# Nanobody variants against a HigA-family antidote protein

The target was an addiction module antidote protein of the HigA family, from Coriobacteriia.

Target sequence: MLIVSRKPTHPGEVLREEFMPDFGLSVAQLAKRLSVSRQSVNELVRERRAVSPDMALRLARLFGTSPQYWLNLQRNVDLWDSLDLGRASIEGIEPLPLCEMG

Starting nanobody, numbered sequentially rather than by an antibody scheme: QLQLVESGGGLVQAGGSLRLSCTASGSTNVMGWFRQGPGKEREFVASISRGYKITYYVDSVKGRFTISRDNAKNTLYLQMNSLKSEDTAVYYCAALRREYGEDSYHWGKGTRVTVSS

Backbone model:
């Protein structure tokens, strides 16, 4: 039984499609405000890079979110990607009866 | 265009150890190892996610193999201990690369591991 049923939204997508437009920020402007390289922001908005704890703290400070907001988005992506790559191995694990009672 | 280059394969005695490496030409999302033994289908061995580095292993290698990655070097590793003859296979590096929500899967050419008794 799959524990993740839908492809989750990458934190880079949320940043690119919601936060950056709402605040009128380009990649270069965001990188400057976050004190990180333009490449780091570019790779994140392209969904090639993960949100690290350091980046989550920076994004939270800048945008007034919690750091957990960004990290939870990343956690869901990581779970999905792992399942996608290793599906047969993961689906071969027998759940304990308590885990199936949901 | 993403290139994955494996190294570290070779001949080793049963009970021995090997460390495989895979260097990617750019950043990747989840990465993993697959293997194909003689006359067998390619099978999943282990994977590691990019963010939280969540790991998964096929049951036959649990406790013996350790997957890890260095995101700064775009490099994936597989430490293989307590090797058995059934671990003999070509080991392939695999990676998911995401571009604006679009996923593509990439494979290396493989590195041969032979475990002699």
């Amino acid at each position: 039984m799959l524990i993740v049923s839908r492809k989750p939204t990458h934190p880079g997508e949320v940043l690119r499609e919601e936060f950056m437009p709402d605040f009128g920020l380009s990649v270069a402007q965001l990188a400057k405000r976050l004190s990180v390289s333009r490449q780091s922001v570019n790779e994140l908005v392209r969904e090639r890079r993960a949100v690290s704890p350091d980046m989550a703290l920076r994004l939270a400070r800048l945008f007034g979110t919690s750091p957990q907001y960004w990290l939870n988005l990343q956690r869901n992506v990581d779970l999905w990607d792992s399942l996608d790559l290793g599906r047969a191995s993961i689906e071969g694990i027998e759940p304990l009866p308590l885990c199936e009672m949901g | 265009q993403l290139q994955l280059v494996e190294s570290g394969g070779g001949l080793v005695q049963a009970g021995g150890s090997l460390r495989l490496s895979c260097t990617a030409s750019g950043s990747t999302n989840v990465m993993g190892w697959f293997r194909q033994g003689p006359g067998k289908e390619r099978e999943f061995v282990a994977s590691i996610s990019r963010g939280y580095k969540i790991t998964y292993y096929v049951d036959s290698v649990k406790g013996r193999f350790t997957i890890s990655r260095d995101n700064a070097k775009n490099t994936l590793y597989l430490q293989m201990n307590s090797l058995k003859s059934e671990d003999t296979a070509v080991y392939y590096c695999a990676a998911l690369r995401r571009e604006y929500g679009e996923d593509s899967y990439h494979w290396g050419k493989g590195t041969r591991v032979t475990v002699s008794s």

All structures and binding effects were computed, and none was tested experimentally.

## Ser27Ile/Ser49Asp/Arg98Ser

Ser27Ile/Ser49Asp/Arg98Ser was predicted to leave the nanobody binding far less tightly than the starting design, which remained the reference. Originally, binder Ser49 hydrogen-bonded to target Asp78, binder Arg98 formed a salt bridge with target Asp81, and binder Ser27 only grazed the surface. The variant could not be placed reliably. Setting a carboxylate beside target Asp78 and removing the salt bridge were both plausible costs, but no mutation was isolated.

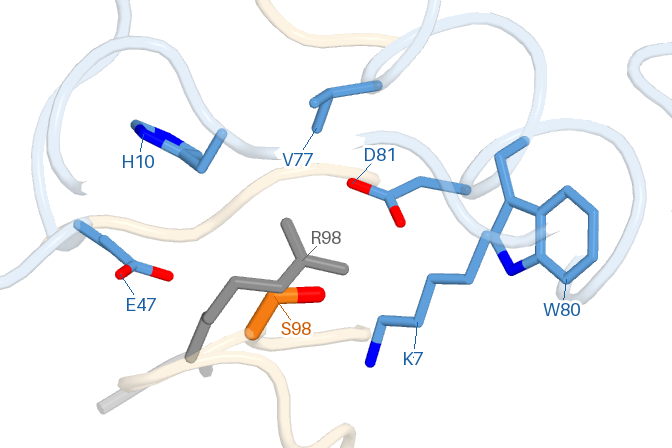
Arg98Ser near target Lys7, Glu47 and Asp81, with the old side chain gray, the new one orange and target residues blue. Dashes in these pictures mark polar contacts in a single prediction; a bond that most other predictions lack is treated as absent in the text.

## Arg50Lys

Introducing Arg50Lys gave an improvement in predicted binding, and this variant became the reference. Binder Arg50 had rested against target Arg49 and Ala50, bringing like charges together. Lysine touched this loop only lightly, which may have eased repulsion despite its own positive charge. Elsewhere, binder Ser27 gained a hydrogen bond to target Arg48.

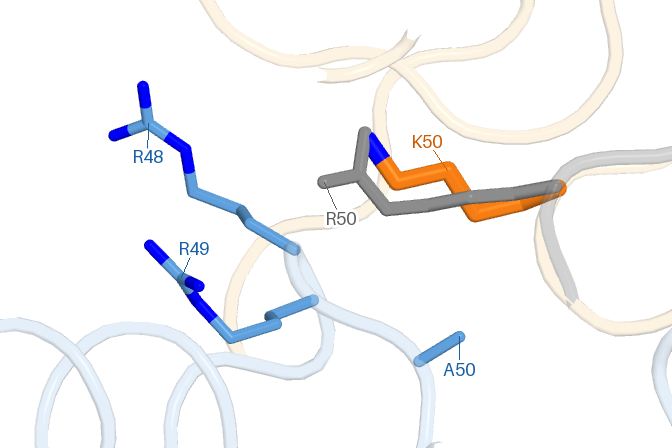
Arg50Lys beside target Arg48, Arg49 and Ala50.

## Glu99Arg

As a result of Glu99Arg, predicted affinity was lost, and the mutation was not kept. Binder Glu99 had formed salt bridges with target Arg46 and Arg48, whereas arginine scarcely reached either. New contacts from binder Arg97 and Arg98 to target Arg48 apparently did not compensate, suggesting that this basic patch favored an acidic partner.

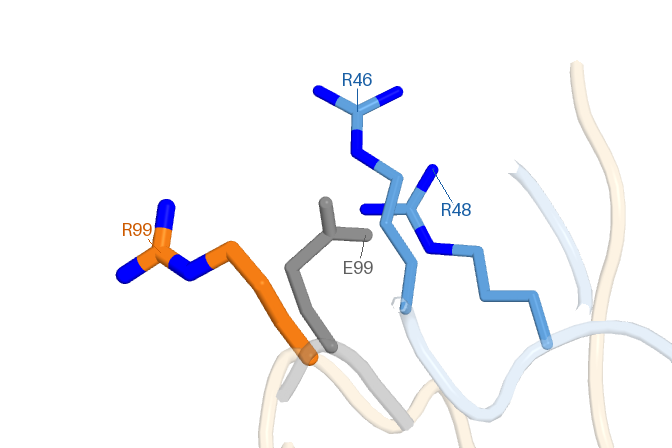
Glu99Arg with target Arg46 and Arg48.

## Lys50Asn

The binder was changed by Lys50Asn, and enhanced binding followed in the prediction, making this the reference. Like lysine, asparagine made only glancing contacts, but it removed a positive charge near target Arg48 and Arg49, a likely benefit. Binder Ser47, Ser49 and Ile54 also gained hydrogen bonds to target Ser82, while binder Ser27 lost its hydrogen bond and binder Leu96 its packing.

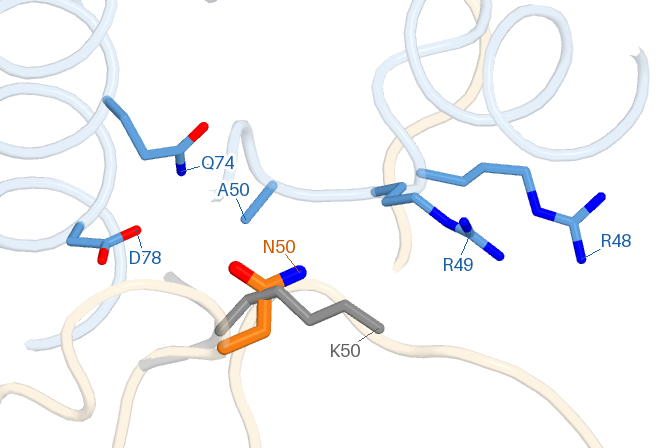
Lys50Asn among target Arg48, Arg49, Ala50, Gln74 and Asp78.

## Glu99Asp

Given Glu99Asp, the binder was expected to bind about as well as before, so the reference was unchanged. Aspartate preserved the salt bridges to target Arg46 and Arg48. Charge therefore seemed to matter more here than side-chain length.

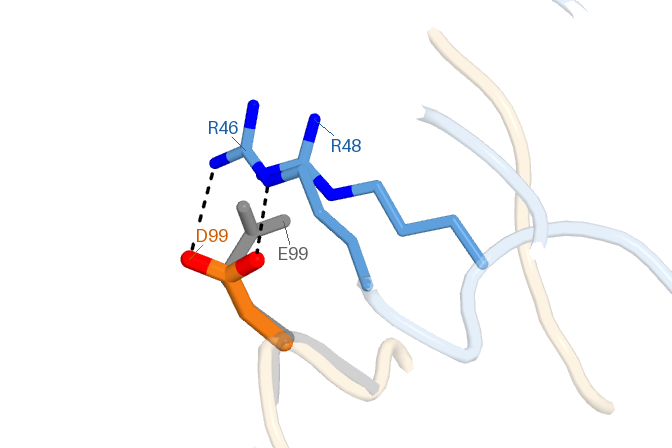
Glu99Asp with target Arg46 and Arg48.

## Gly51Thr

Gly51Thr left the binder binding far less tightly in the prediction and was set aside. The backbone of binder Gly51 had hydrogen-bonded to target Asp78, and no dependable complex emerged with threonine. A branched side chain may have crowded this close approach or disfavored a backbone conformation accessible to glycine.

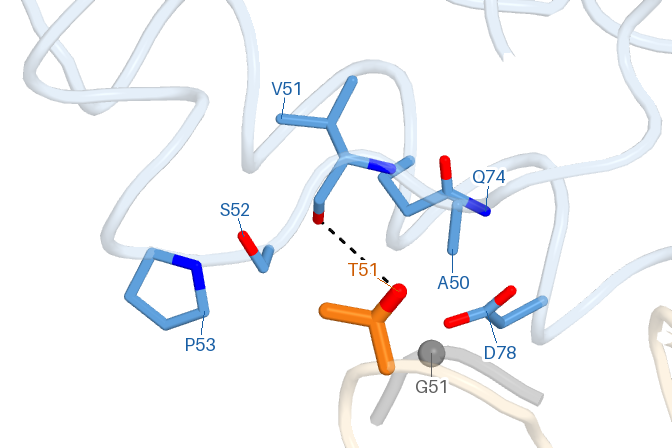
Gly51Thr near target Ala50, Pro53, Gln74 and Asp78.

## Arg97Tyr/Glu99Asp/Tyr100Gln

Introducing Arg97Tyr/Glu99Asp/Tyr100Gln improved computed binding, and all three mutations joined Asn50 in the reference. Binder Arg97 had held a like charge near target Arg48; tyrosine instead packed against that residue and hydrogen-bonded to it. Binder Asp99 retained a salt bridge only with target Arg46. Binder Gln100 kept the former tyrosine's packing against target Arg16 and Arg46 and its backbone hydrogen bond to the latter.

Elsewhere, binder Ser27 engaged target Glu43 and Arg48 and binder Leu96 regained its packing, although the hydrogen bonds to target Ser82 disappeared. Replacing repulsion with attraction at position 97 was a plausible explanation, but the gain could be assigned only to the combination.

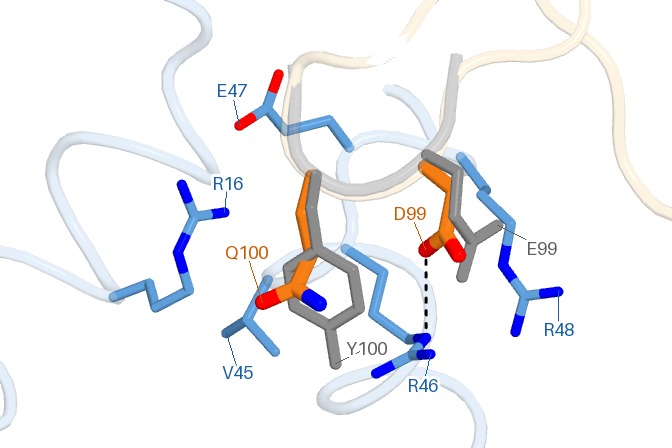
Tyr100Gln and Glu99Asp beside target Arg16, Arg46, Glu47 and Arg48.

## Asp103Trp

As a result of Asp103Trp, much predicted affinity was lost, and aspartate was retained. Binder Asp103 had formed a salt bridge with target Lys7. Tryptophan lay against target Lys7 and Trp80, but the added aromatic surface appeared to be a poor substitute for the charge pair.

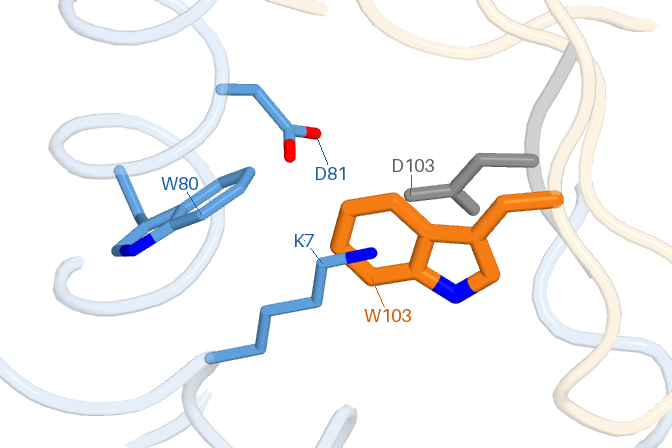
Asp103Trp with target Lys7, Trp80 and Asp81.

## Gly51Lys

The binder was changed by Gly51Lys, and severe impairment of predicted binding followed. The reference kept its glycine, whose backbone bonded to target Asp78. As with threonine, the variant had no trustworthy placement. Similar results from such different side chains suggested a constraint of space or backbone geometry.

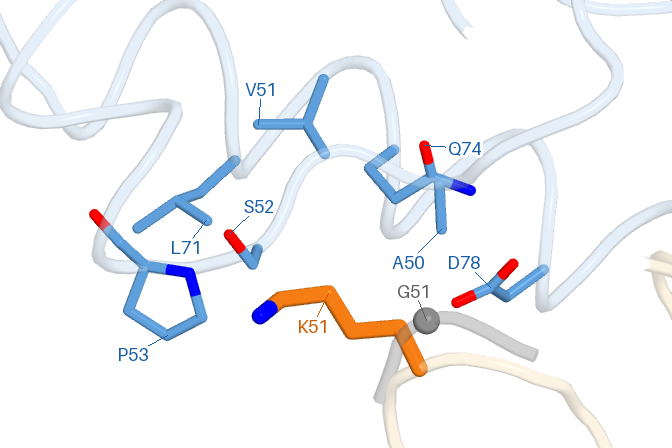
Gly51Lys near target Pro53, Leu71, Gln74 and Asp78.

## Tyr52Arg/Ile54Tyr/Arg98Glu

Given Tyr52Arg/Ile54Tyr/Arg98Glu, the binder was expected to bind far worse, and the reference stood. Binder Tyr52 had lain along target Gln74, Arg75 and Asp78 and hydrogen-bonded to the backbone of target Leu71, while binder Ile54 covered target Asp78 and Leu79. The variant's binding mode was unresolved. Binder Arg52 could have repelled target Arg75, and binder Glu98 could have turned the salt bridge with target Asp81 into repulsion, but individual effects were inseparable.

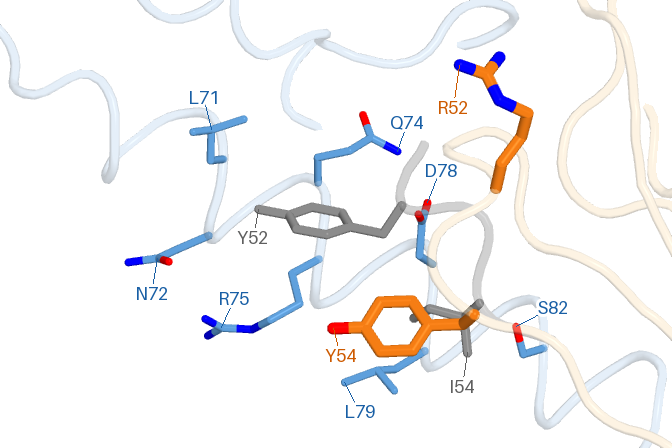
Tyr52Arg and Ile54Tyr, superimposed on the reference pose, with target Leu71, Gln74, Arg75, Asp78 and Leu79.

## Val30Leu/Ser49His/Tyr56Ile

Val30Leu/Ser49His/Tyr56Ile was predicted to leave binding far weaker and was not carried forward. In the reference, binder Val30 contacted target Asp81 and Leu85, binder Ser49 bonded to target Asp78, and binder Tyr56 met target Ser82 and Ile90. Modeling gave no reliable arrangement for the variant. Larger residues at 30 and 49 may have crowded the target helix, or isoleucine may have lacked tyrosine's reach.

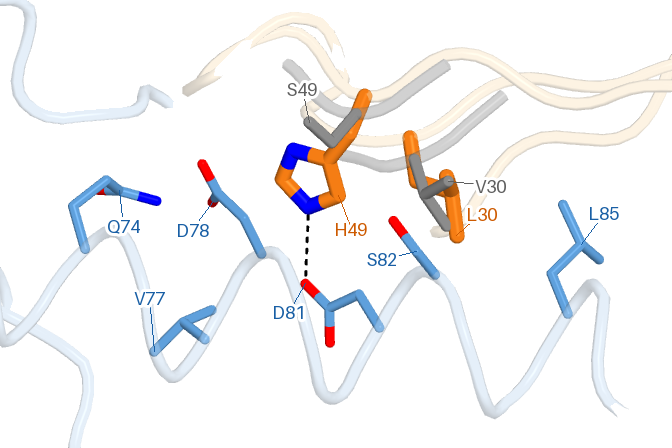
Ser49His and Val30Leu along target Asp78, Asp81, Ser82 and Leu85.

## Leu96His

Introducing Leu96His produced a large decline in predicted binding, so leucine stayed. It had packed against target Asp81, which histidine hardly touched. Binder Ser27, Asn29 and Gln100 also lost contacts with target Arg48, Glu47 and Arg16, respectively, although binder Arg98 gained one with target His10. The rigid, polar ring may thus have disturbed the seating of neighboring loops.

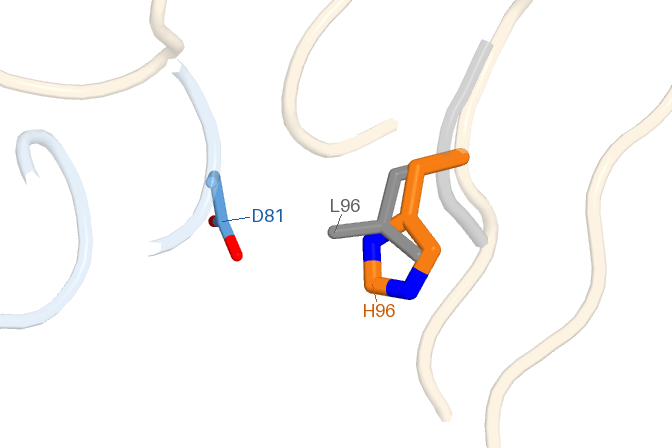
Leu96His beside target Asp81.

## Ser49Asp/Asn50Leu/Tyr52Arg

As a result of Ser49Asp/Asn50Leu/Tyr52Arg, computed affinity fell sharply, and the reference was retained. Binder Ser49 and Tyr52 had both hydrogen-bonded to target Asp78, whereas binder Asn50 made little contact. No convincing complex was obtained. Asp49 and Arg52 in the binder each risked like-charge repulsion, and each had appeared in another poorly ranked combination, but neither was tested alone.

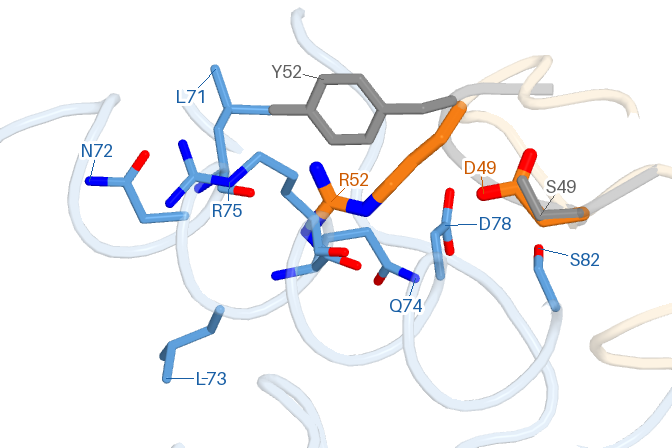
Tyr52Arg and Ser49Asp, overlaid on the reference pose, with target Leu71, Gln74, Arg75 and Asp78.

## Tyr105Phe

The binder was changed by Tyr105Phe, and modeled binding was impaired, so tyrosine was kept. Phenylalanine still packed against target Leu85 but lost both the hydrogen bond and the packing with target Asp84. Because the residues differ only by a hydroxyl, that polar group appeared to contribute.

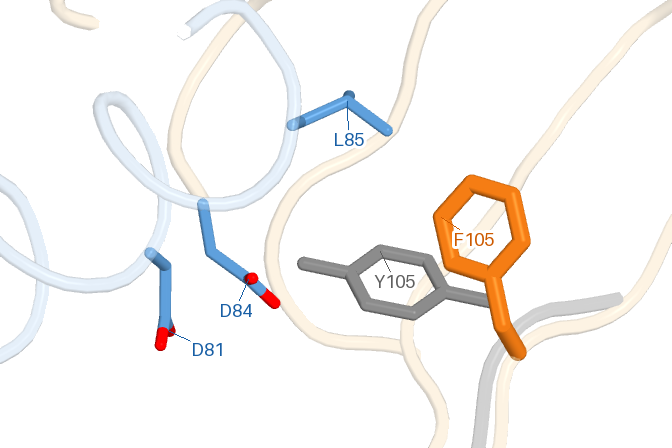
Tyr105Phe with target Asp81, Asp84 and Leu85.

## Asn29His/Lys53Gly/Gln100Arg

Given Asn29His/Lys53Gly/Gln100Arg, the binder was predicted to bind far worse, and the variant was dropped. Binder His29 preserved the hydrogen bond to the backbone of target Glu47 and added packing against target Arg48, while binder position 53 remained peripheral. Binder Arg100 kept its backbone bond to target Arg46 but lost contact with target Arg16, and binder Ser27 lost its hydrogen bond and packing. Positive charge near the target arginines, or extra flexibility from glycine, may have contributed, although the contacts did not clearly explain so large a decline.

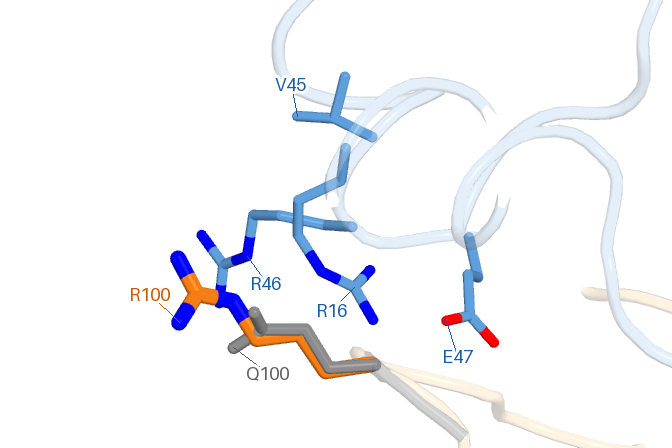
Gln100Arg near target Arg16, Val45, Arg46 and Glu47.

## Tyr52Gly/Tyr97Arg/Gln100Tyr

Tyr52Gly/Tyr97Arg/Gln100Tyr left the binder binding far less tightly in the prediction, and the reference was unchanged. Binder Gly52 made no persistent contact where tyrosine had covered the target helix, and binder Ser49 lost its hydrogen bond to target Asp78. Binder Arg97 again placed like charge near target Arg48, while binder Tyr100 matched glutamine's contacts. New contacts between binder Asn50 and target Ala50 apparently could not offset the combined losses.

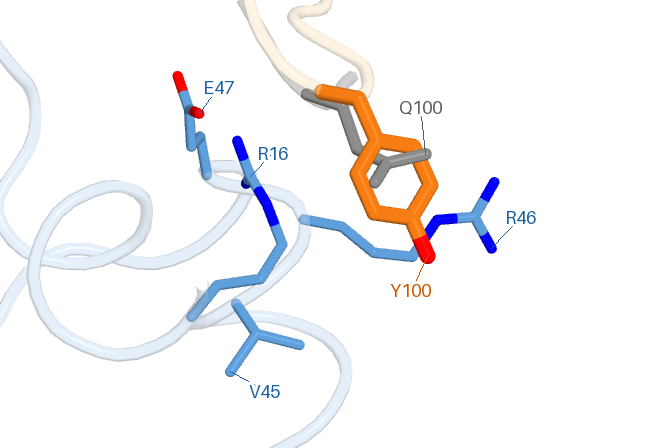
Gln100Tyr near target Arg16, Val45, Arg46 and Glu47.

## Arg50Asn/Arg97Tyr/Glu99Asp/Tyr100Gln

The best design overall carried Arg50Asn/Arg97Tyr/Glu99Asp/Tyr100Gln. It was predicted to bind far better than the starting nanobody, and its interface was modeled with confidence.

Final sequence: QLQLVESGGGLVQAGGSLRLSCTASGSTNVMGWFRQGPGKEREFVASISNGYKITYYVDSVKGRFTISRDNAKNTLYLQMNSLKSEDTAVYYCAALYRDQGEDSYHWGKGTRVTVSS

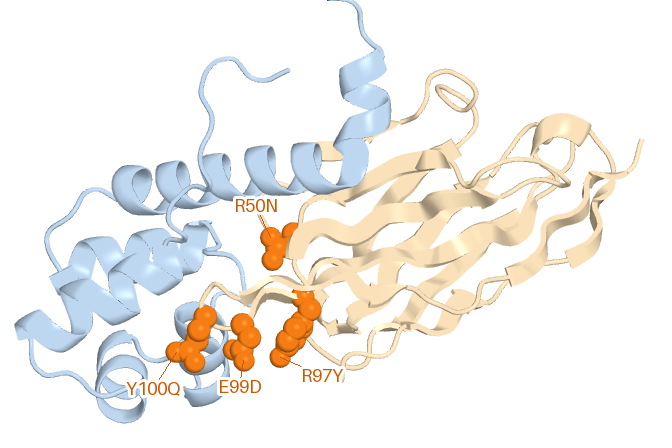
The whole final complex, with the target pale blue, the binder pale orange and side chains differing from the start as orange spheres.

Along the target's helical surface, the predictions favored a close fit around its Asp78. Binder position 51 appeared to need glycine, while a small hydrogen-bonding serine at 49 and tyrosine at 52 were supported only by combined mutations. Single mutations supported binder Leu96 against target Asp81 and the hydroxyl of binder Tyr105 at target Asp84. Binder Val30, Phe34, Phe44, Ile54 and Tyr56 supplied further packing, and binder Arg98 paired with target Asp81, although none was probed alone.

Opposite the target's basic residues, the predictions favored neutral or acidic binder side chains: asparagine at 50, an acid at 99, aspartate at 103 and, as part of a combination, tyrosine at 97 and glutamine at 100. They disfavored positive charge facing the target's arginines, added bulk at 51, a polar ring at 96, and exchanging the salt bridge to target Lys7 for aromatic packing.